The target is a GCN5-related N-acetyltransferase from Christensenella hongkongensis.

Target sequence: MQEKAFISQAYYQHIGDISKLFATSWRFAYQGIVAEDYLSRLPDDHWVPFLQNGFLTGELLCLMAHRPGLAGAAIVRPSRIIQFPEDGELTALYLLPGEIGMGTGRLLLRAAEEVFRRKGKTHCVLDVLEGNDRAIGFYRAHGFEDTPYVNKTMLDSQEVLCRIMRKKL

Starting binder sequence: DAEEELEELVKKYEGKFIEFYSEMERLQEEARRAEDEELRREFLEEYDEVREEVEEDQKAFRKEWRKFQKKYGLPEFRFFEKYR

Folding the sequences together gives this model.
């Protein structure tokens, strides 16, 4: 019998493992959406500086899913999405490729939403890359709706578009 | 320079965060394993005490971080948020 996944809070010492998980997930999930050269050069520690700042300032809370090894991670924070500054923001939710379709993403999302509810947030907001149909479908299946807003961001010289989706908690 | 000064600022706090977060992880695991509700509560109370230490250090770091941002004119400092 497979071991059941469980969720725990991440701590500062986990930032390296979380960044590596994000990099691994990006290399598989964003093929055909993000430039191949960018993905092939993406170091495992790419997100370490971002995570360091988040923990040192107290602005991020990270959640880990275990099965029993690290299978996925999520980042929650007060929204930096300009159209919805009062929302809770799901900044990241990533799984190792072998964990897709195993319910791990649902567990992480539910844990993130519980954090938002405990902090008094009425809505959860995220942005998701255009063309990432799996992620868009996942968020829709869990009650997220499209908004009329799109964010543009740069990955090196590639401009990528992110649709903003939102859920009432 | 800005990058060297940032590295020194992070190093000033990093050791304490590693120590406190390691203790928080240990205490949370002890609370999860506890078979007795009173023992579980005691571990969670100690966890909360350490979390308060972390929060005090975060408050101090934010104050120094704001000074660093103002000194270098970096309200959107990219070093820690380079993909957002």
């Amino acid at each position: 019998m497979q071991e059941k996944a469980f969720i725990s809070q991440a701590y500062y010492q986990h930032i390296g493992d979380i960044s590596k998980l994000f990099a691994t997930s990006w290399r598989f999930a964003y093929q055909g959406i993000v430039a191949e050269d960018y993905l092939s050069r993406l170091p495992d520690d790419h997100w370490v500086p971002f995570l360091q700042n988040g923990f040192l300032t107290g602005e991020l809370l990270c959640l880990m899913a275990h099965r029993p090894g690290l299978a996925g991670a999520a980042i929650v924070r007060p929204s930096r999405i300009i159209q919805f500054p009062e929302d809770g923001e799901l900044t990241a939710l990533y799984l190792l490729p072998g964990e897709i379709g195993m319910g791990t993403g649902r567990l992480l999302l539910r844990a993130a939403e519980e954090v938002f509810r405990r902090k008094g947030k009425t809505h959860c907001v995220l942005d998701v890359l255009e063309g990432n149909d799996r992620a868009i479908g996942f968020y829709r299946a869990h009650g997220f709706e499209d908004t009329p807003y799109v964010n543009k961001t740069m990955l090196d010289s590639q401009e990528v578009l992110c649709r903003i989706m939102r859920k009432k908690l | 320079d800005a990058e060297e000064e940032l590295e020194e600022l992070v190093k000033k706090y990093e050791g304490k965060f590693i120590e406190f977060y390691s203790e928080m992880e240990r205490l949370q695991e002890e609370a999860r394993r506890a078979e007795d509700e009173e023992l579980r509560r005691e571990f969670l109370e100690e966890y909360d005490e350490v979390r308060e230490e972390v929060e005090e250090d975060q408050k101090a770091f934010r104050k120094e971080w704001r000074k660093f941002q103002k000194k270098y004119g970096l309200p959107e400092f990219r070093f820690f948020e380079k993909y957002r």

Every structure described here is a computed model, and every binding outcome is a prediction drawn from those models.

The first candidate is F77Y, in the binder's C-terminal tail, where Phe77 has no consistent contact with the target. Predicted binding is essentially unchanged. The tyrosine rests against target Phe50, while binder Glu76 comes near target Glu59, a like charge that may offset any gain. The starting design remains the current lead.

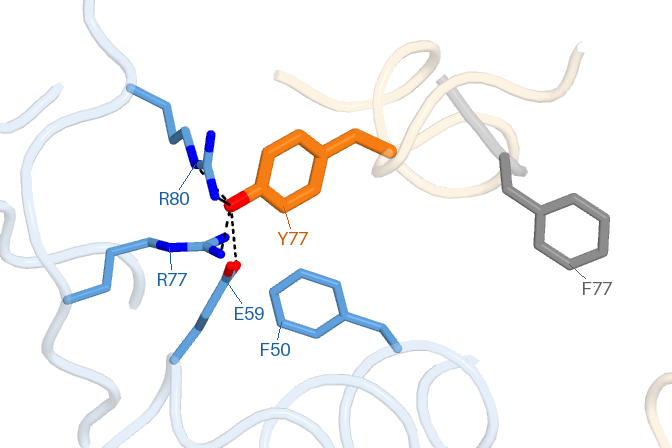
F77Y near target Phe50, Glu59, Arg77 and Arg80, with the old binder overlaid on the new pose, the old side chain gray, the new one orange and target residues blue. Dashes in these pictures mark polar contacts in a single prediction; the text counts only contacts that most of the models share.

F17W enlarges a residue on the binder's first helix that lies against target Leu56. This candidate is predicted to bind much more weakly and is dropped. Trp17 reaches target Phe55 as well as Leu56, but binder Gln58 loses its own contact with Leu56. The indole is probably too bulky here, gaining surface at a neighbor's expense.

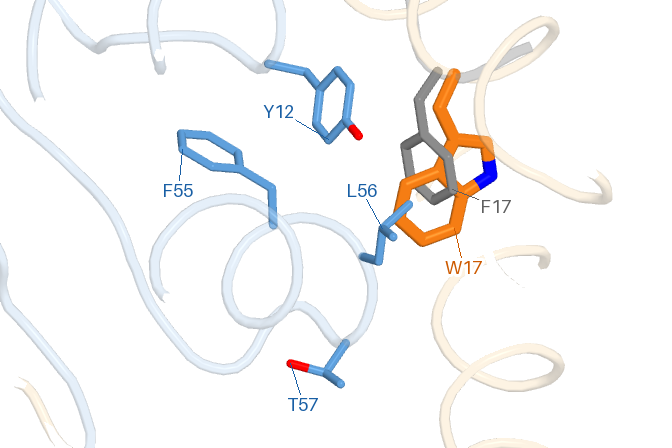
F17W with target Tyr12, Phe55, Leu56 and Thr57.

One position along, I18Y replaces an isoleucine that touches target Tyr12. Predicted affinity stays about the same, so the lead stands. The binder shifts, and Tyr18 meets target Gln13 instead, apparently trading one contact for another of similar worth.

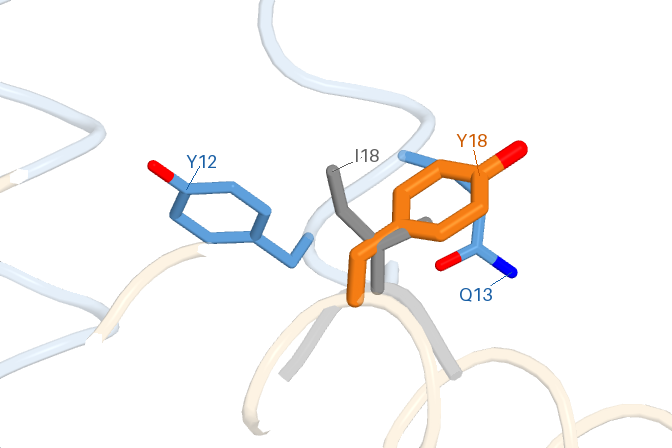
I18Y with target Tyr12 and Gln13.

E14Y+Y21F+Y47K alters both helices. Binder Glu14 hydrogen-bonds to target Tyr12 and Gln52, binder Tyr21 nestles against target Tyr11, Tyr12 and Phe55, and Tyr47, on the binder's second helix, both leans on Tyr11 and hydrogen-bonds to it. Predicted binding is sharply reduced, and the swaps are discarded. Tyr14 still touches Tyr12 but makes neither hydrogen bond, Phe21 misses Phe55, and Lys47 only grazes target Gln9 and Tyr11. Binder Gln28 also loses its hydrogen bond to Tyr11. The loosened hold on the two target tyrosines is a likely cause, though no single swap can be blamed.

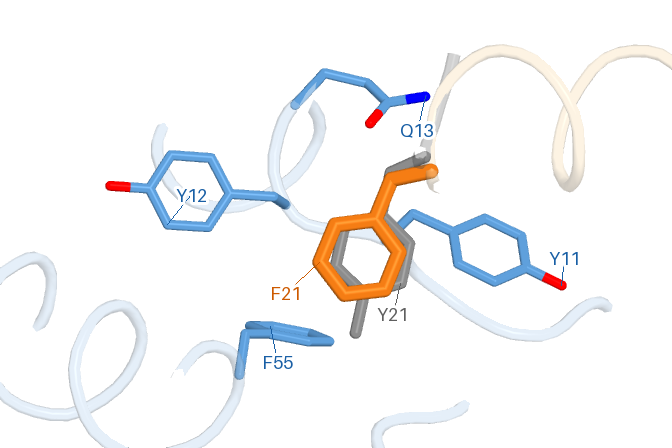
The Y21F swap of this candidate, with target Tyr11, Tyr12, Gln13 and Phe55.

F61M exchanges a ring on the second helix, seated against target Leu56 and Thr57, for a flexible chain. The result is expected to be a far weaker binder and is not kept. Met61 touches the same residues, and binder Arg66 even gains a salt bridge to target Glu59, so the contacts alone do not explain the drop. Perhaps methionine cannot match the broad, rigid face of phenylalanine.

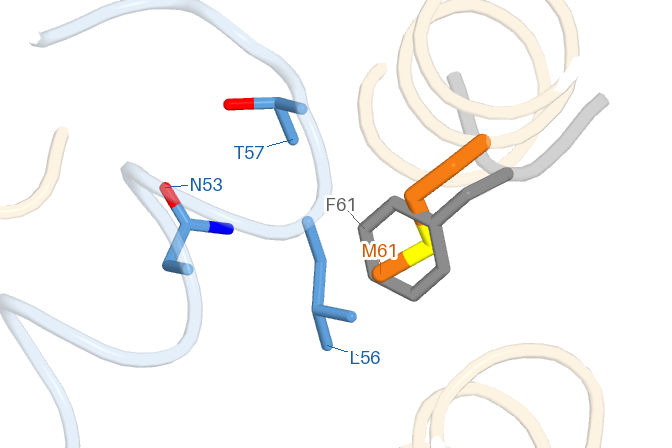
F61M with target Asn53, Leu56 and Thr57.

F17V returns to the phenylalanine beside target Leu56, this time with a smaller side chain. Predicted binding is improved, and this candidate becomes the current lead. Val17 keeps the Leu56 contact and adds one to target Tyr12. Taken with the tryptophan result, this suggests a tight space where a compact hydrophobic residue lets the helix settle more comfortably.

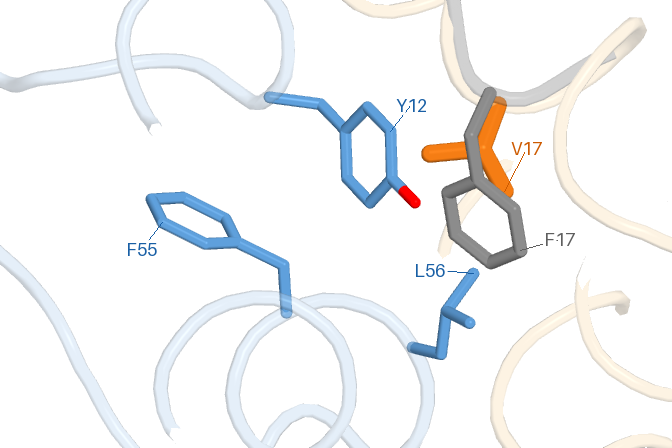
F17V with target Tyr12, Phe55 and Leu56.

In the tail, K82R changes a lysine that lies against target His46 and near the like charge of target Arg41. There is no appreciable change in predicted affinity, and the F17V design stays in front. Arg82 keeps the His46 contact and is no longer close to Arg41, but either long, basic side chain seems to serve.

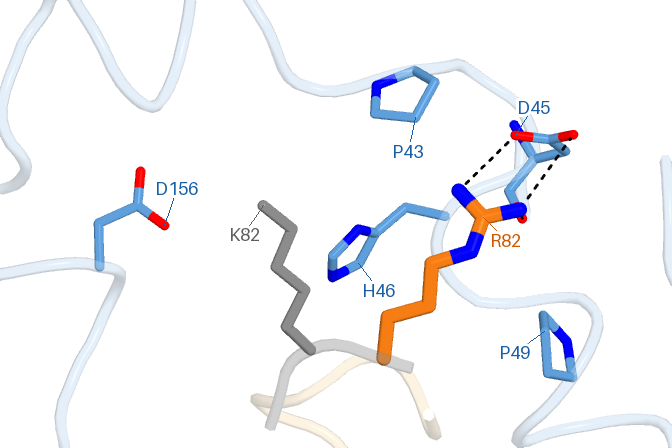
K82R with target Pro43, Asp45, His46, Pro49 and Asp156.

Next comes Y21F+F43Y+R66K. Binder Tyr21 sits among target Tyr11, Tyr12 and Phe55, while on the second helix Phe43 makes no lasting contact and Arg66 only brushes target Glu59. The candidate is predicted to bind about as well as the lead and does not replace it. Phe21 retains all its aromatic neighbors, and neither Tyr43 nor Lys66 engages the target. The ring at position 21 appears to matter more than its hydroxyl.

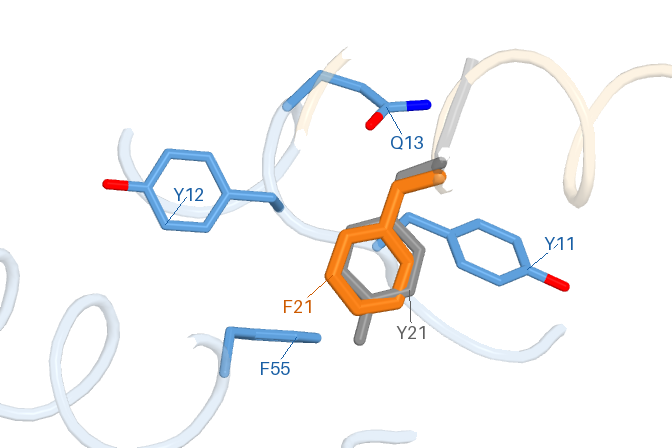
The Y21F swap of this candidate, with target Tyr11, Tyr12, Gln13 and Phe55.

Y21F+Q28D+K82R combines swaps at the ring beside target Tyr11, Tyr12 and Phe55, the first-helix glutamine that hydrogen-bonds to Tyr11, and the lysine against target His46. Predicted affinity is higher, and all three swaps are carried into a new lead alongside F17V. Each new residue keeps those partners. In addition, binder Glu25 settles against target His14, binder Tyr47 lies against Tyr11, and binder Arg84 forms a salt bridge with target Asp45. A carboxylate at position 28 may accept the tyrosine's hydrogen bond better than an amide does, but Q28D is never tested alone, so the credit belongs to the combination.

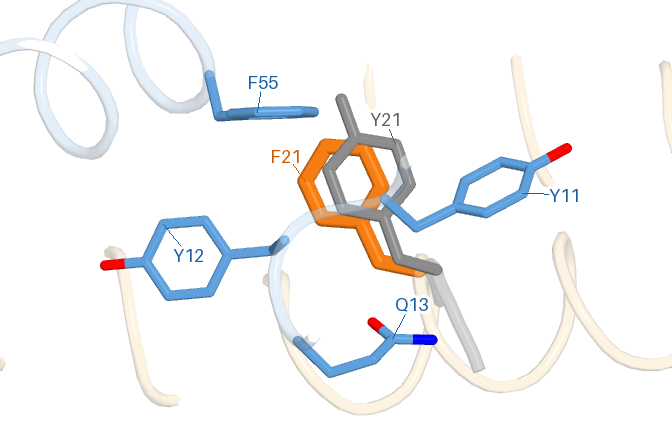
The Y21F swap of this candidate, with target Tyr11, Tyr12, Gln13 and Phe55.

F61L puts a branched aliphatic residue in place of the ring against target Leu56 and Thr57. Predicted affinity is much lower, and Phe61 stays. Leu61 reaches both residues, but the binder moves: its Val10 and Gln58 come away from Leu56, and its Glu14 no longer lies against target Tyr12. Since methionine also fares badly, the size and flat shape of phenylalanine probably count for more than hydrophobicity alone.

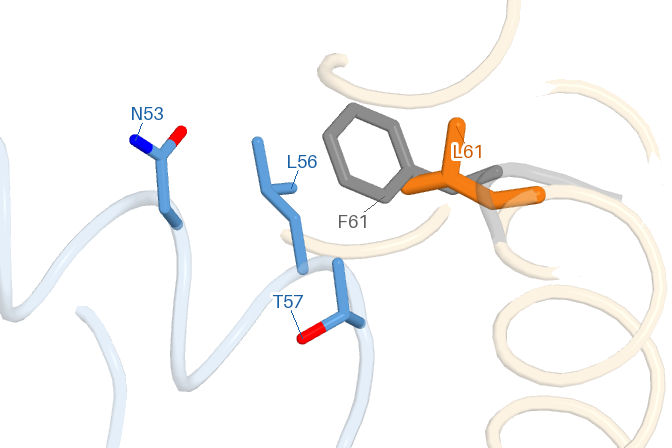
F61L with target Asn53, Leu56 and Thr57.

E25D+F79I+F80P changes the first helix and the tail. Binder Glu25 touches target Tyr11 and hydrogen-bonds to Gln13 and His14. In the current lead's model, binder Phe79 fills a pocket formed by target Phe22, Trp26, Trp47, Phe50, Ile75, Thr91, Ala92 and Tyr94, and its backbone hydrogen-bonds to Trp47. Binder Phe80 lies against target Trp26, Leu129, Thr153 and Cys162. The candidate is expected to be a weaker binder and is set aside. The pose shifts, leaving Ile79 against only target Arg80 and Pro80 without a stable partner, while Asp25 loses His14. Emptying the aromatic pocket is the likeliest cost, although the swaps are not separated.

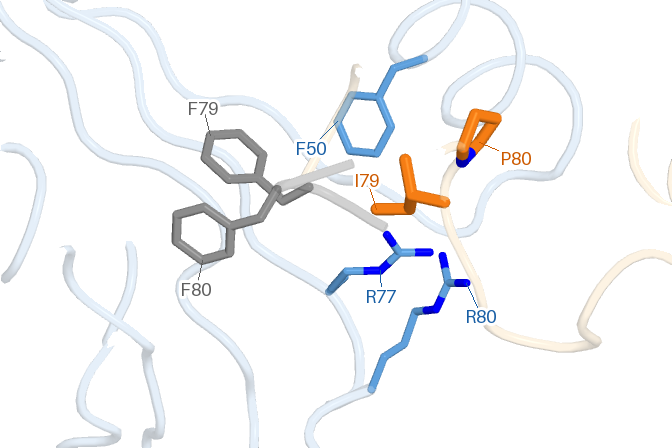
F79I and F80P with target Phe50, Arg77 and Arg80, the old binder overlaid on the new pose.

F77Y is now tried on the current lead, where binder Phe77 rests on target Pro49, Phe50 and Asn53 and makes a backbone hydrogen bond to target Arg80. Again, predicted binding is about the same, and the swap is not adopted. Tyr77 preserves all of these contacts, so the hydroxyl seems to be tolerated without adding much. Elsewhere, binder Arg82 gains a hydrogen bond to target His46 and the salt bridge to target Asp45 disappears.

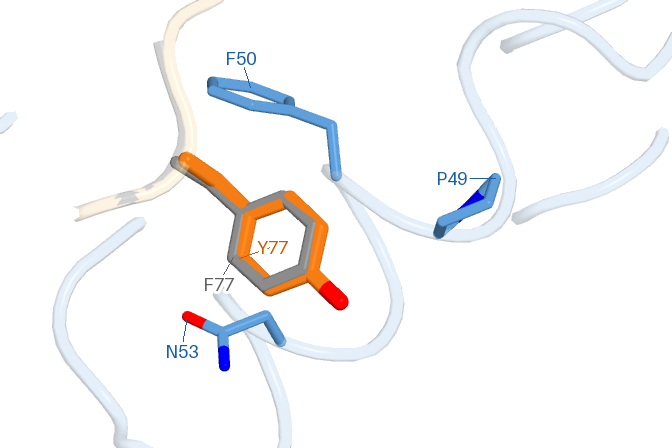
F77Y with target Pro49, Phe50 and Asn53.

I18L reshapes the binder side chain next to target Tyr12. Predicted affinity hardly moves, leaving the lead in place. Leu18 touches both Tyr12 and Gln13, while binder Glu25 lies less closely against target His14 and the Asp45 salt bridge is lost. With isoleucine, leucine and tyrosine all comparable, this position looks permissive.

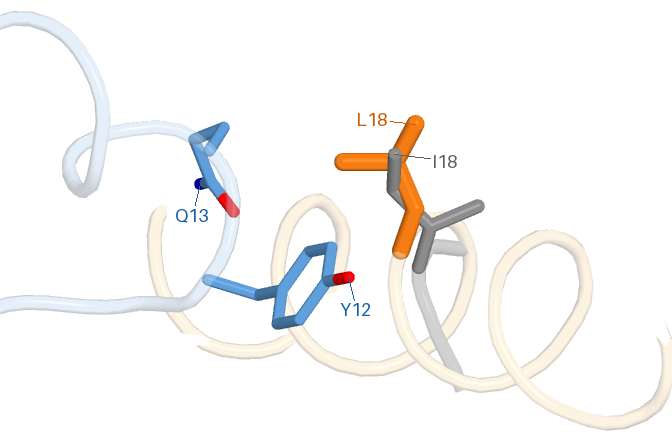
I18L with target Tyr12 and Gln13.

E81M removes a charge from a tail residue that just skims target His46 and Thr153. The candidate is predicted to bind no more tightly or weakly to speak of, and Glu81 is retained. Met81 merely grazes His46, presumably finding little surface to bury. The tail gives up its links to target Asp45 and His46 and a backbone hydrogen bond to target Arg80, without evident cost.

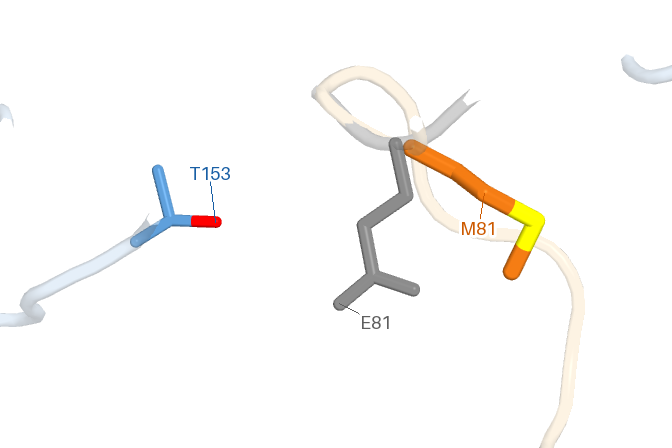
E81M with target Thr153.

E25D+W65F+F77Y involves the binder glutamate at target Tyr11, Gln13 and His14, a second-helix tryptophan against target Asn53, and the tail ring on target Pro49, Phe50 and Asn53. Predicted binding is effectively unchanged, as is the lead. Phe65 and Tyr77 keep their predecessors' contacts, whereas the shorter Asp25 holds Tyr11 and Gln13 but lets go of His14. That E25D is tolerated here points toward the tail swaps as the trouble in E25D+F79I+F80P.

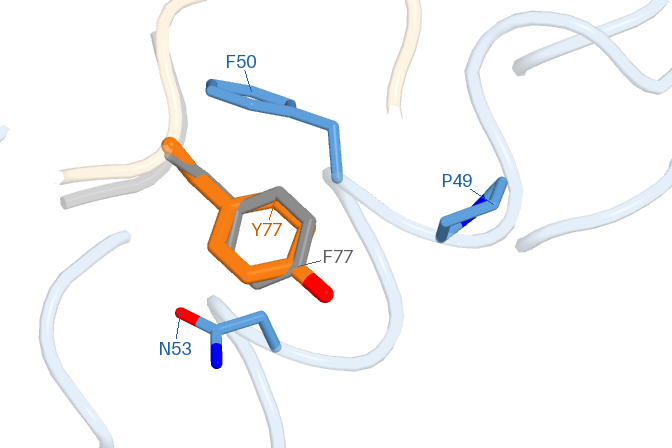
The F77Y swap of this candidate, with target Pro49, Phe50 and Asn53.

In E64D+E76K+F79L, binder Glu64 has no regular target partner, binder Glu76 forms a salt bridge with target Arg80 while sitting near Glu59, and binder Phe79 occupies the aromatic pocket. The candidate is predicted to bind more weakly and is not taken forward. The pose changes, Asp64 and Lys76 make no persistent contact, and Leu79 leaves the pocket for target Pro49. Binder Phe77 also loses its seat on Pro49, Phe50 and Asn53. Either the charge reversal beside Arg80 or the loss of the ring could have dislodged the tail.

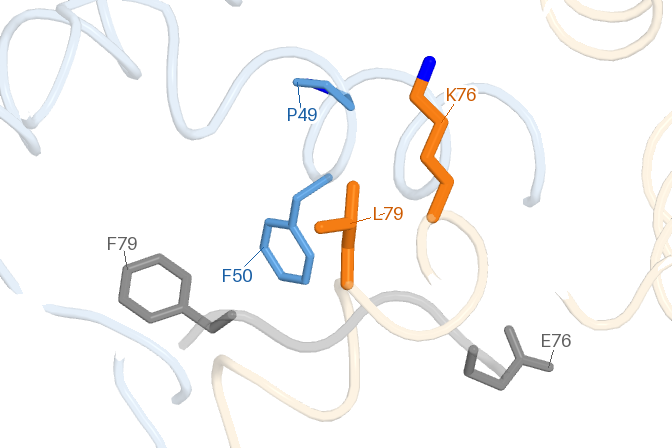
F79L and E76K with target Pro49 and Phe50, the old binder overlaid on the new pose.

The best design overall is F17V+Y21F+Q28D+K82R, which has a confidently modeled interface and is predicted to bind more tightly than the starting design.

Final binder sequence: DAEEELEELVKKYEGKVIEFFSEMERLDEEARRAEDEELRREFLEEYDEVREEVEEDQKAFRKEWRKFQKKYGLPEFRFFERYR

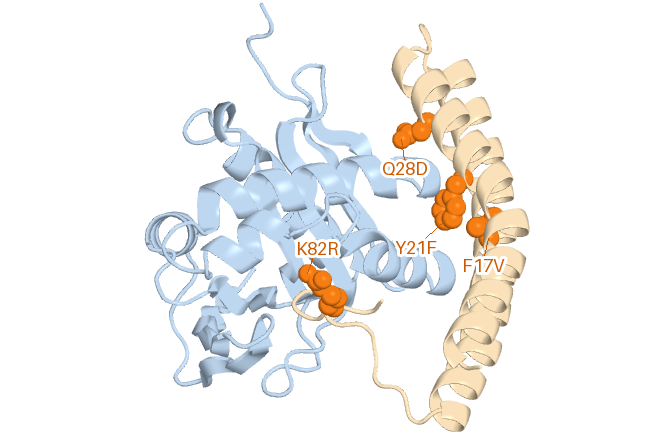
The whole final complex, with the target pale blue, the binder pale orange and the side chains that differ from the start as orange spheres.

The predictions favor a binder that holds this target with both helices and the tail. Around target Tyr11 and Tyr12, they favor an aromatic ring at binder position 21 and hydrogen-bonding partners at Glu14, Asp28 and Tyr47, with an acidic residue at 25 reaching target Gln13. Changing 14 and 47 together with 21 carries a large predicted penalty. Along target Phe55, Leu56 and Thr57, the clearest preferences are a small hydrophobic residue at binder position 17, where tryptophan should be avoided, and phenylalanine at 61, where neither methionine nor leucine substitutes.

In the tail, the models favor keeping Phe79 in the pocket lined by target Trp26, Trp47 and Phe50, with Phe80 beside it and Glu76 facing target Arg80, though these residues are only tested in combinations. Binder positions 18, 65, 77, 81 and 82 tolerate the swaps tried, and the salt bridge to target Asp45 comes and goes with little predicted effect. Extra contacts are no guarantee of higher predicted affinity here, and side chains that fit without displacing their neighbors appear to matter more.